# Substitutions in a minibinder against a Moraxella VapC toxin

The target was a type II toxin-antitoxin system VapC family toxin from Moraxella.

Target sequence: MISLDTNILVRYLTKDDTNILVRYLTKDDTVQYQKVVALFQKLHTDNEQDFISLLVVLEVNWVLAFSYKIPRNEIIHSLLTLLNFPFLTFEQANHLQQTLLYAQNNTFDLSDLLIACKSRSLDNLPVYTFDKKASRAEGFVLL

Starting binder sequence: QRNKSEKLEERKEGDIKAVIYYNPNANPKFGQYPIFAFLSKGEEGEGRMLHGLKSLDEARKKVDKAIEELKKIEEAN

A model of the two together, with the target as the first chain:
Amino acid sequence: MISLDTNILVRYLTKDDTNILVRYLTKDDTVQYQKVVALFQKLHTDNEQDFISLLVVLEVNWVLAFSYKIPRNEIIHSLLTLLNFPFLTFEQANHLQQTLLYAQNNTFDLSDLLIACKSRSLDNLPVYTFDKKASRAEGFVLL
Amino acid sequence: QRNKSEKLEERKEGDIKAVIYYNPNANPKFGQYPIFAFLSKGEEGEGRMLHGLKSLDEARKKVDKAIEELKKIEEAN
């Protein structure tokens, strides 16, 4: 048996979760929205959790910002809302919550803040960057 | 460790079922509010979730509205 490469499987799984979250948040496809709600209700009723990686969070941010043109503050609010759903388990949820609260009080690129979130959760700060704006955010150092 | 959500109220009107839950982990300081609800109509039915509700009174009003909307679909058929 040839097993799937771990990276291929992770990208597949994160894409599915991204679609689930995007369909819930935007409601742009009524049928898919209803299927997602049914999944959420089943997870909750069965006392189960769907795991949401930080890669999915990054991808959701990108899709909402660039495909749906949703303002940064509304994306932050949507992510904080999802973080509170009892049937979703987010990778490094406490660090993610702190990062989103920090983001509410600044204008740094949310993708950069999420990169620093992952590094902070692993005690791998600072993140070095050539980006002068990003370097002003907590956790970055200008190279 | 997260505290479990708690069922506050369950309603059934014909083939429409609504369940209202309380999530004790919500922090209003972060724009999180504790009450959410699931609605469904029939077994093939339209699923709907309400979230971000501040109180049971608000939840009841929005559930009432959602039930009326689902009933209008039934009457059209």
């Amino acid at each position: 048996m040839i097993s799937l490469d771990t990276n291929i499987l992770v990208r597949y799984l994160t894409k599915d979760d991204t679609n689930i979250l995007v369909r819930y948040l935007t409601k742009d496809d009524t049928v898919q929205y209803q299927k997602v709600v049914a999944l959420f209700q089943k997870l909750h009723t069965d006392n189960e959790q769907d795991f949401i990686s930080l890669l999915v969070v990054l991808e959701v941010n990108w899709v909402l910002a660039f495909s749906y043109k949703i303002p940064r503050n509304e994306i932050i609010h949507s992510l904080l809302t999802l973080l509170n759903f009892p049937f979703l388990t987010f990778e490094q949820a406490n660090h993610l919550q702190q990062t989103l609260l920090y983001a509410q009080n600044n204008t740094f690129d949310l993708s950069d803040l999420l990169i620093a979130c992952k590094s902070r959760s692993l005690d791998n700060l600072p993140v070095y960057t050539f980006d002068k704006k990003a370097s002003r955010a907590e956790g970055f150092v200008l190279l | 460790q997260r505290n479990k959500s708690e069922k506050l109220e369950e309603r059934k009107e014909g083939d429409i079922k609504a369940v209202i839950y309380y999530n004790p982990n919500a922090n209003p300081k972060f724009g999180q509010y504790p009450i959410f609800a699931f609605l469904s109509k029939g077994e093939e039915g339209e699923g709907r979730m309400l979230h971000g509700l501040k109180s049971l009174d608000e939840a009841r009003k929005k559930v009432d509205k959602a039930i009326e909307e689902l009933k209008k679909i039934e009457e059209a058929n």

All structures, and the effect of every substitution on binding, were computed rather than measured.

## Strands 3 and 4 and the following loop

In trial 1, F36Q in the binder's third strand ranked far worse than the starting design and was discarded. Phe36 had rested against target His44 and Pro86, whereas the variant could not be placed reliably. A flexible, polar glutamine probably made a poor substitute for a flat ring against these cyclic residues.

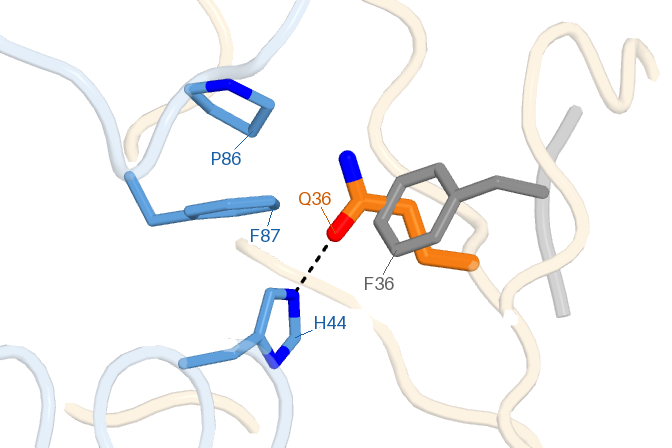
F36Q with target His44, Pro86 and Phe87, showing the old side chain in gray, the new in orange and target residues in blue. In every panel, a dashed line is a polar contact in that particular model; the text counts only contacts that most of the models share.

Trial 2 introduced G52N in the loop after strand 4, and predicted affinity rose, making this variant the current lead. Glycine had made no lasting contact, while Asn52 lay against Thr81 on a target helix. Binder Arg2 also gained contacts with the target loop around Pro86, so the benefit may not have been entirely local.

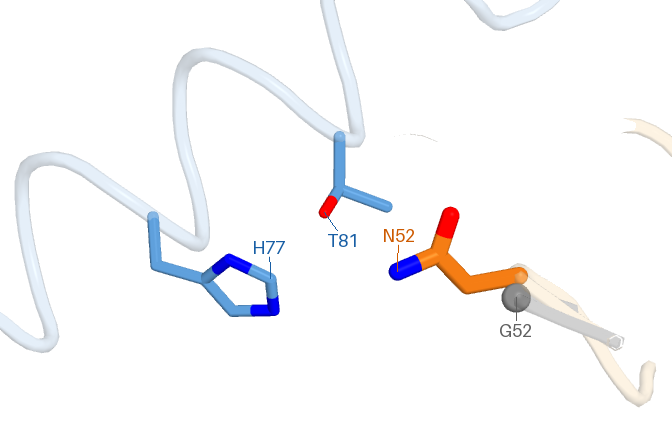
G52N with target His77 and Thr81.

M49P, in strand 4, lowered predicted affinity sharply in trial 3 and was dropped. Met49 had nestled against target Tyr24, Val37, Phe85 and Phe87, with a backbone hydrogen bond to target Tyr33. The variant had no dependable binding mode. Proline lacks both methionine's reach and a backbone NH, so it plausibly disrupted the hydrophobic packing and the strand together.

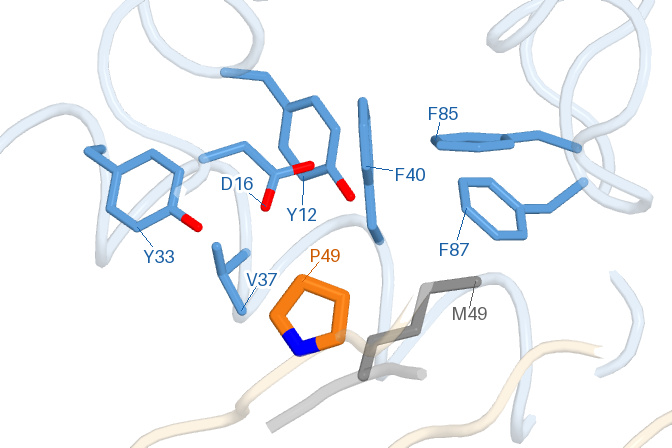
M49P with target residues including Tyr33, Val37, Phe85 and Phe87.

## The flanks of the sheet and the outer loops

Trial 4 combined Y21W/A26S/S40N, which ranked better and became the current lead. In strand 2, Trp21 kept tyrosine's contact with target His44 while offering a broader ring. Loop residue 26 still only grazed target Asn84. In strand 3, Asn40 hydrogen-bonded to target Gln41, which the shorter serine had scarcely reached, and binder Glu46 gained a hydrogen bond to target Gln34. The improvement could not be assigned to any single substitution.

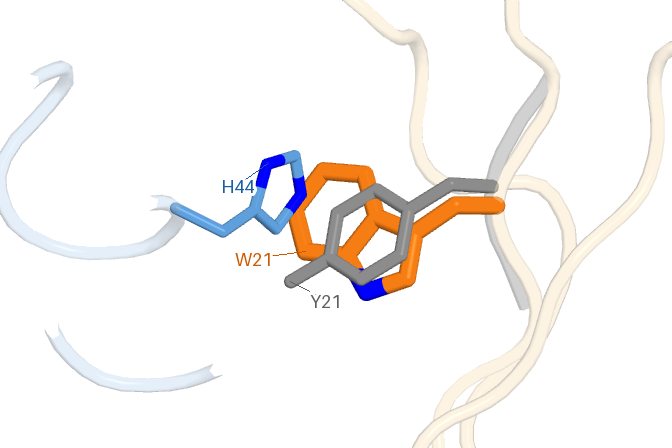
Y21W with target His44.

With the loop substitutions K4Q/F30Y in trial 5, predicted affinity was essentially unchanged, and the current lead stood. Gln4 brushed target Asn47, where lysine had had no stable partner. Phe30 had contacted target Gln97 and Leu101, but Tyr30 retained only the leucine. The hydrogen bond from binder Glu46 to target Gln34 also disappeared, without evident cost.

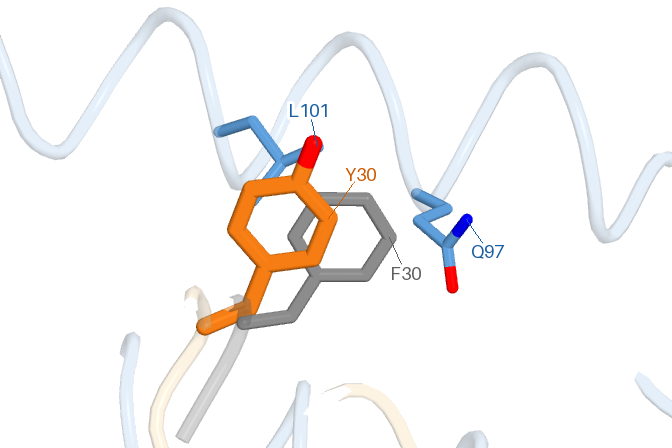
F30Y with target Gln97 and Leu101.

F30L/N52H ranked worse in trial 6 and was not kept. Leu30 met the same target residues as phenylalanine, whereas His52 lay against target His77 instead of Thr81. Binder Glu46 again lost its hydrogen bond, although others formed elsewhere. Either the missing ring at position 30 or the shifted contact at 52 could have been responsible.

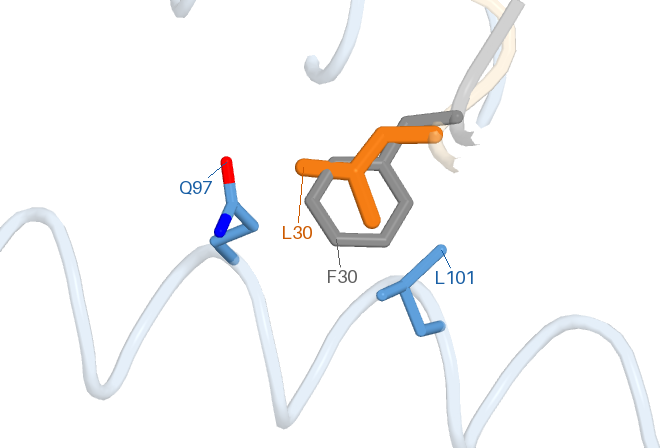
F30L with target Gln97 and Leu101.

Trial 7 tested F30Y alone, which ranked level with the current lead and was not adopted. Tyr30 preserved the contacts with target Gln97 and Leu101, while binder Glu46 disengaged from target Gln34. The added hydroxyl appeared to be tolerated but unproductive, and comparison with trial 5 suggested that K4Q had mattered little.

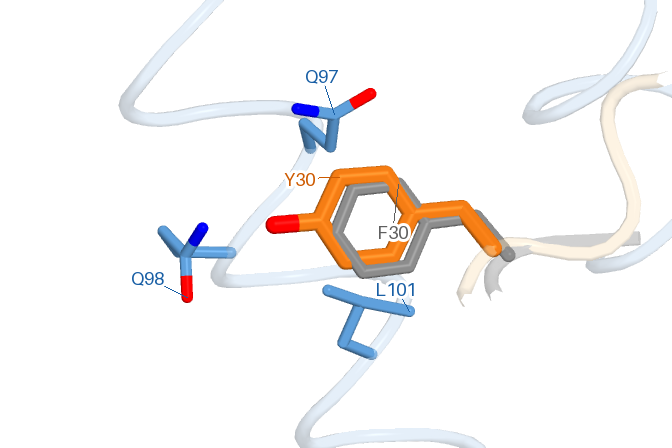
F30Y with target Gln97, Gln98 and Leu101.

In trial 8, R2L/E46L caused a large fall in predicted affinity and was rejected. Near the binder's N terminus, Arg2 had hydrogen-bonded to the target backbone at Leu83, Phe85, Pro86 and Leu88. Leu2, whose side chain cannot donate such bonds, made no persistent contact. In strand 4, Leu46 gave up glutamate's hydrogen bond to target Gln34 and hardly touched it. Binder Met49 and His51 also lost target Tyr24, and new polar contacts elsewhere did not compensate. The shares of the two substitutions remained unresolved.

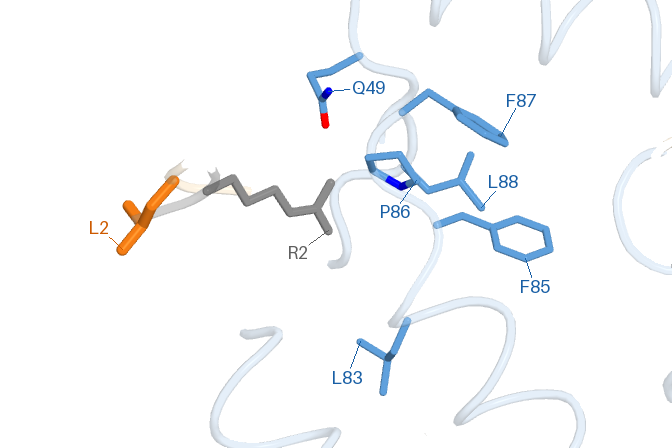
R2L with target Gln49, Leu83 and Phe85 through Leu88.

## The sheet against the target's Tyr33–His44 helix

Trial 9 placed F38R in strand 3; it ranked far worse and was set aside. Phe38 had sat among target Val37, Phe40, Gln41, His44 and Phe87, and no convincing complex was obtained with arginine. Burying a charge in this largely nonpolar site was probably unfavorable.

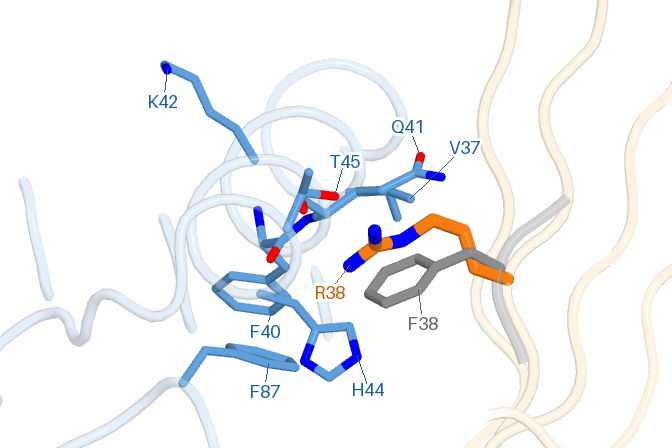
F38R laid onto the earlier design's pose, with target residues including Val37, Phe40, Gln41, His44 and Phe87.

N27K/G47V raised predicted affinity in trial 10, and both substitutions entered the current lead. Loop residue 27, previously without a stable contact, now skimmed target Asn84 and Gln97. In strand 4, where glycine had only grazed the helix, Val47 packed against target Gln34, Val37 and Ala38 and made a backbone hydrogen bond to Gln34. Valine's nonpolar surface and preference for strands offered a plausible explanation, although it was not tested alone. Meanwhile, binder Arg2 lost hydrogen bonds to the target backbone, and binder Asn3 engaged target His44 and Pro86.

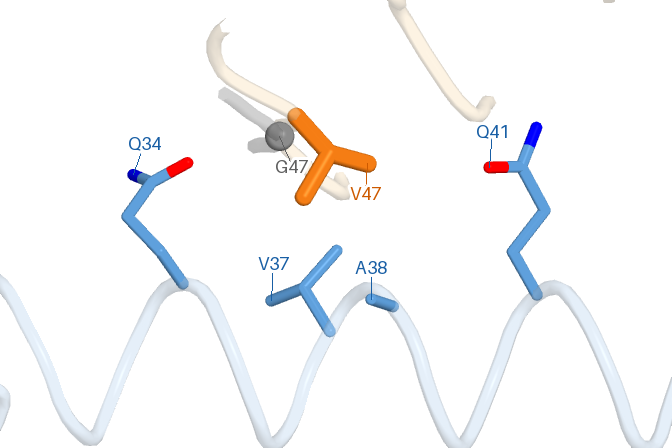
G47V with target Gln34, Val37, Ala38 and Gln41.

In trial 11, F38M ranked far worse and was discarded. Methionine still reached target Gln41, His44 and Phe87 but not Val37 or Phe40, and binder Asn3 lost its contacts. Hydrophobicity alone seemed insufficient at a site that the broad, rigid phenyl ring had spanned.

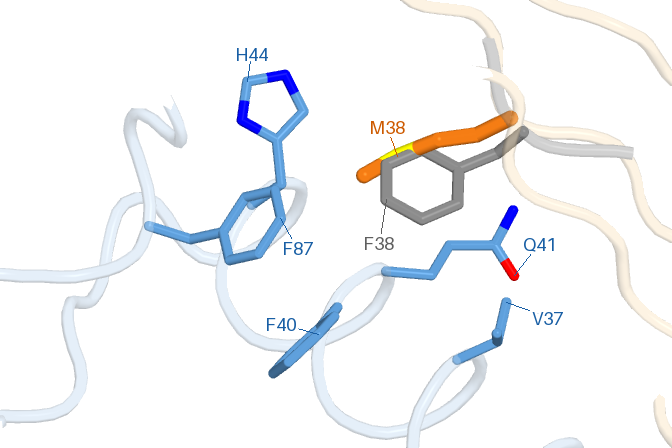
F38M with target Val37, Phe40, Gln41, His44 and Phe87.

Trial 12, N3R in the N-terminal loop, left predicted affinity about the same and the current lead in place. Arginine kept neither asparagine's hydrogen bond to target His44 nor its contact with Pro86, suggesting that these interactions contributed little.

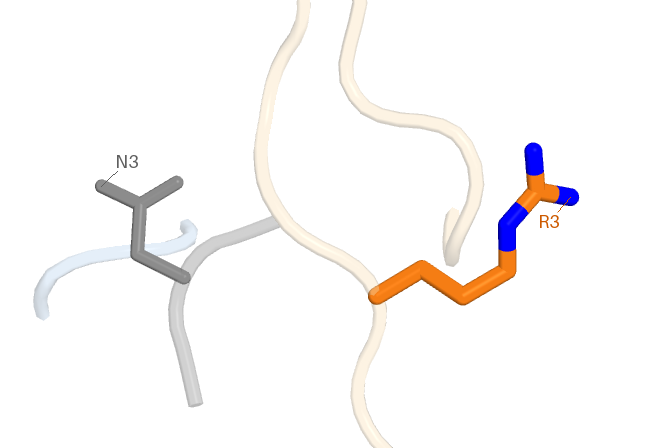
N3R with the old binder laid onto the new pose and no target residue near enough to draw.

V47I, in trial 13, ranked on a par with the current lead and was not retained. Isoleucine reproduced valine's contacts and extended to target Gln41. Both β-branched side chains apparently suited this strand position, with no reward for the extra carbon.

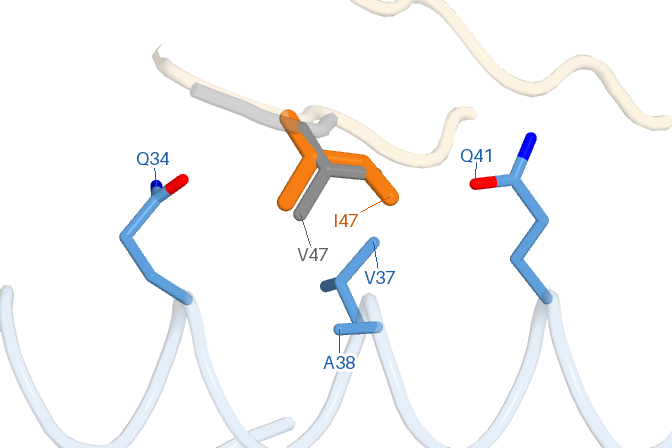
V47I with target Gln34, Val37, Ala38 and Gln41.

Trial 14 introduced S26A/F36I; predicted affinity fell steeply, and the pair was dropped. Alanine removed the hydrogen bond that Ser26 had by then formed with target Asn84. Ile36 kept target Pro86 but lost His44, and binder Phe38 and Val47 each lost some packing. Together with trial 1, this pointed to a need for the ring at position 36, though S26A may have contributed.

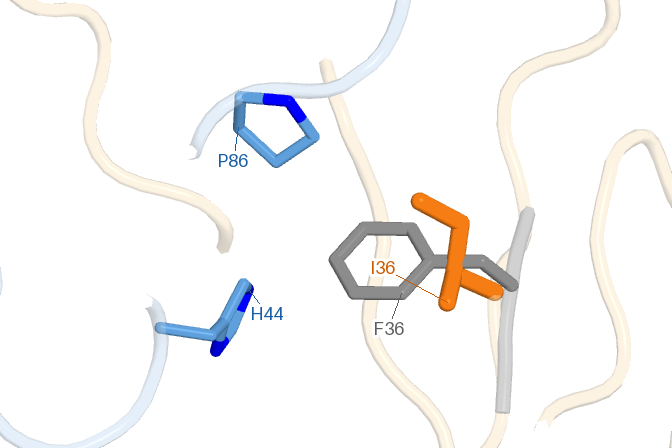
F36I with target His44 and Pro86.

In trial 15, F38L ranked far worse and was rejected. Of phenylalanine's target partners, leucine held only Gln41 and His44, losing the hydrophobic Val37, Phe40 and Phe87. Binder Asn3 also disengaged. As with methionine, an aliphatic side chain seemed unable to fill the site.

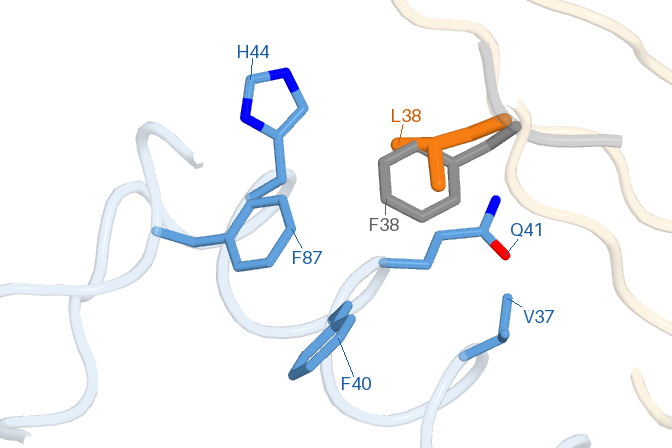
F38L with target Val37, Phe40, Gln41, His44 and Phe87.

## The rim of the interface

Trial 16 combined N3R/N25D/I35Y, with no appreciable change in predicted affinity, and none was carried forward. Arg3 again gave up target His44 and Pro86, while binder Arg2 regained bonds to the target backbone. Loop residue 25 remained at the fringe of target Asn84, and residue 35 in strand 3 had no regular target partner before or after, which probably explained their tolerance.

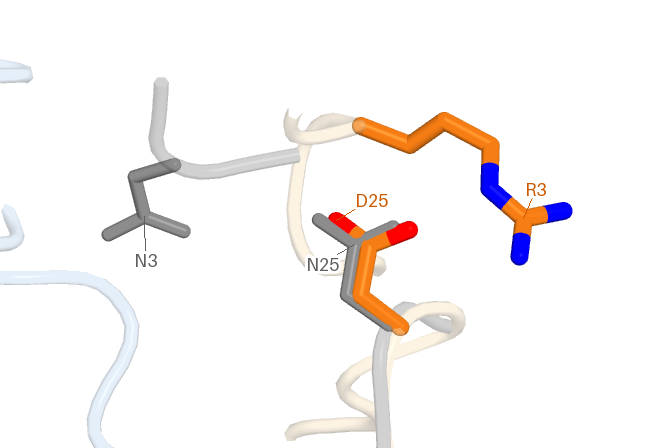
N3R/N25D with the old binder laid onto the new pose and no target residue near enough to draw.

The loop substitutions R2V/K27R ranked about equally with the current lead in trial 17 and were not adopted. Arg27 hydrogen-bonded to target Asn94 and lay against Gln97, while binder Asn52 lost its contact with target Thr81. Val2 had no stable partner, but Arg2 had only brushed target Asn47 in this background, so there was less to lose than in trial 8.

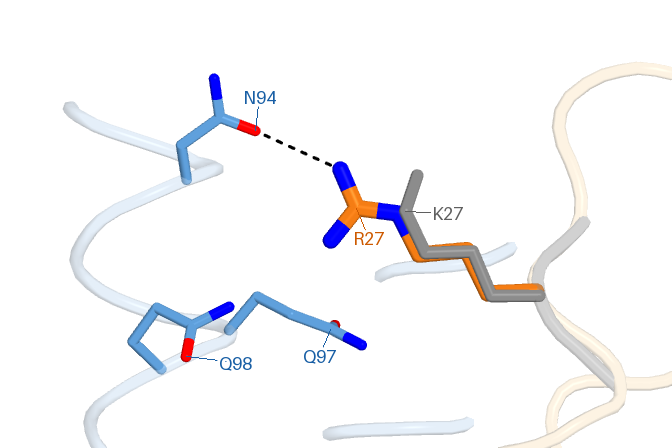
K27R with target Asn94, Gln97 and Gln98.

Trial 18 made the reversion N52G, and predicted affinity fell markedly, so asparagine stayed. The contact with target Thr81 vanished, mirroring trial 2. Because trial 17 had lost that contact without penalty, packing did not fully explain the result; glycine may also have loosened the loop that carries binder His51.

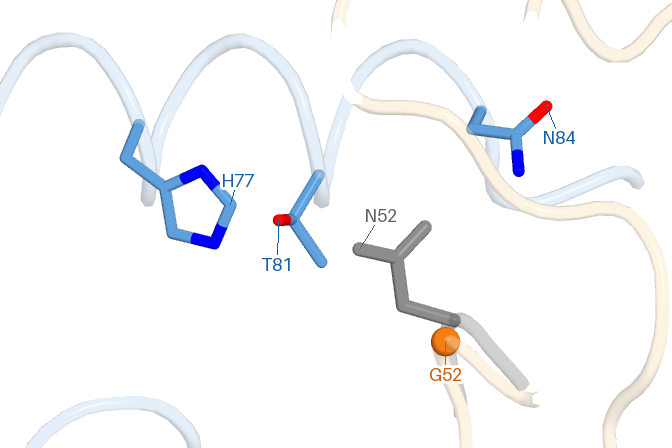
N52G with target His77, Thr81 and Asn84.

## The interface as a whole

The best design came from trial 10, carried Y21W/A26S/N27K/S40N/G47V/G52N and ranked far better than the start, with a confidently predicted interface.

Final binder sequence: QRNKSEKLEERKEGDIKAVIWYNPNSKPKFGQYPIFAFLNKGEEGEVRMLHNLKSLDEARKKVDKAIEELKKIEEAN

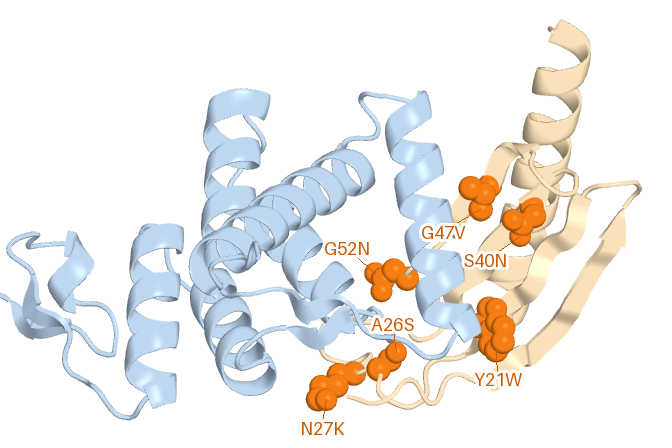
The final complex, with the target in pale blue, the binder in pale orange and side chains that differ from the start as orange spheres.

The predictions favored a hydrophobic sheet face set against the target's Tyr33–His44 helix and Phe85–Phe87 loop. On the binder, this meant phenylalanine at 36 and 38, methionine at 49, and valine or isoleucine at 47. At the rim they favored asparagine at 52, while Trp21, Ser26 and Asn40 were supported only as a group. Position 30 accepted either phenylalanine or tyrosine, and positions 2 and 3 tolerated change in the final background. The changes to avoid, by these predictions, were polar, charged or aliphatic replacements for the central rings, proline at 49, glycine at 52, and the paired exchange of Arg2 and Glu46 for leucine.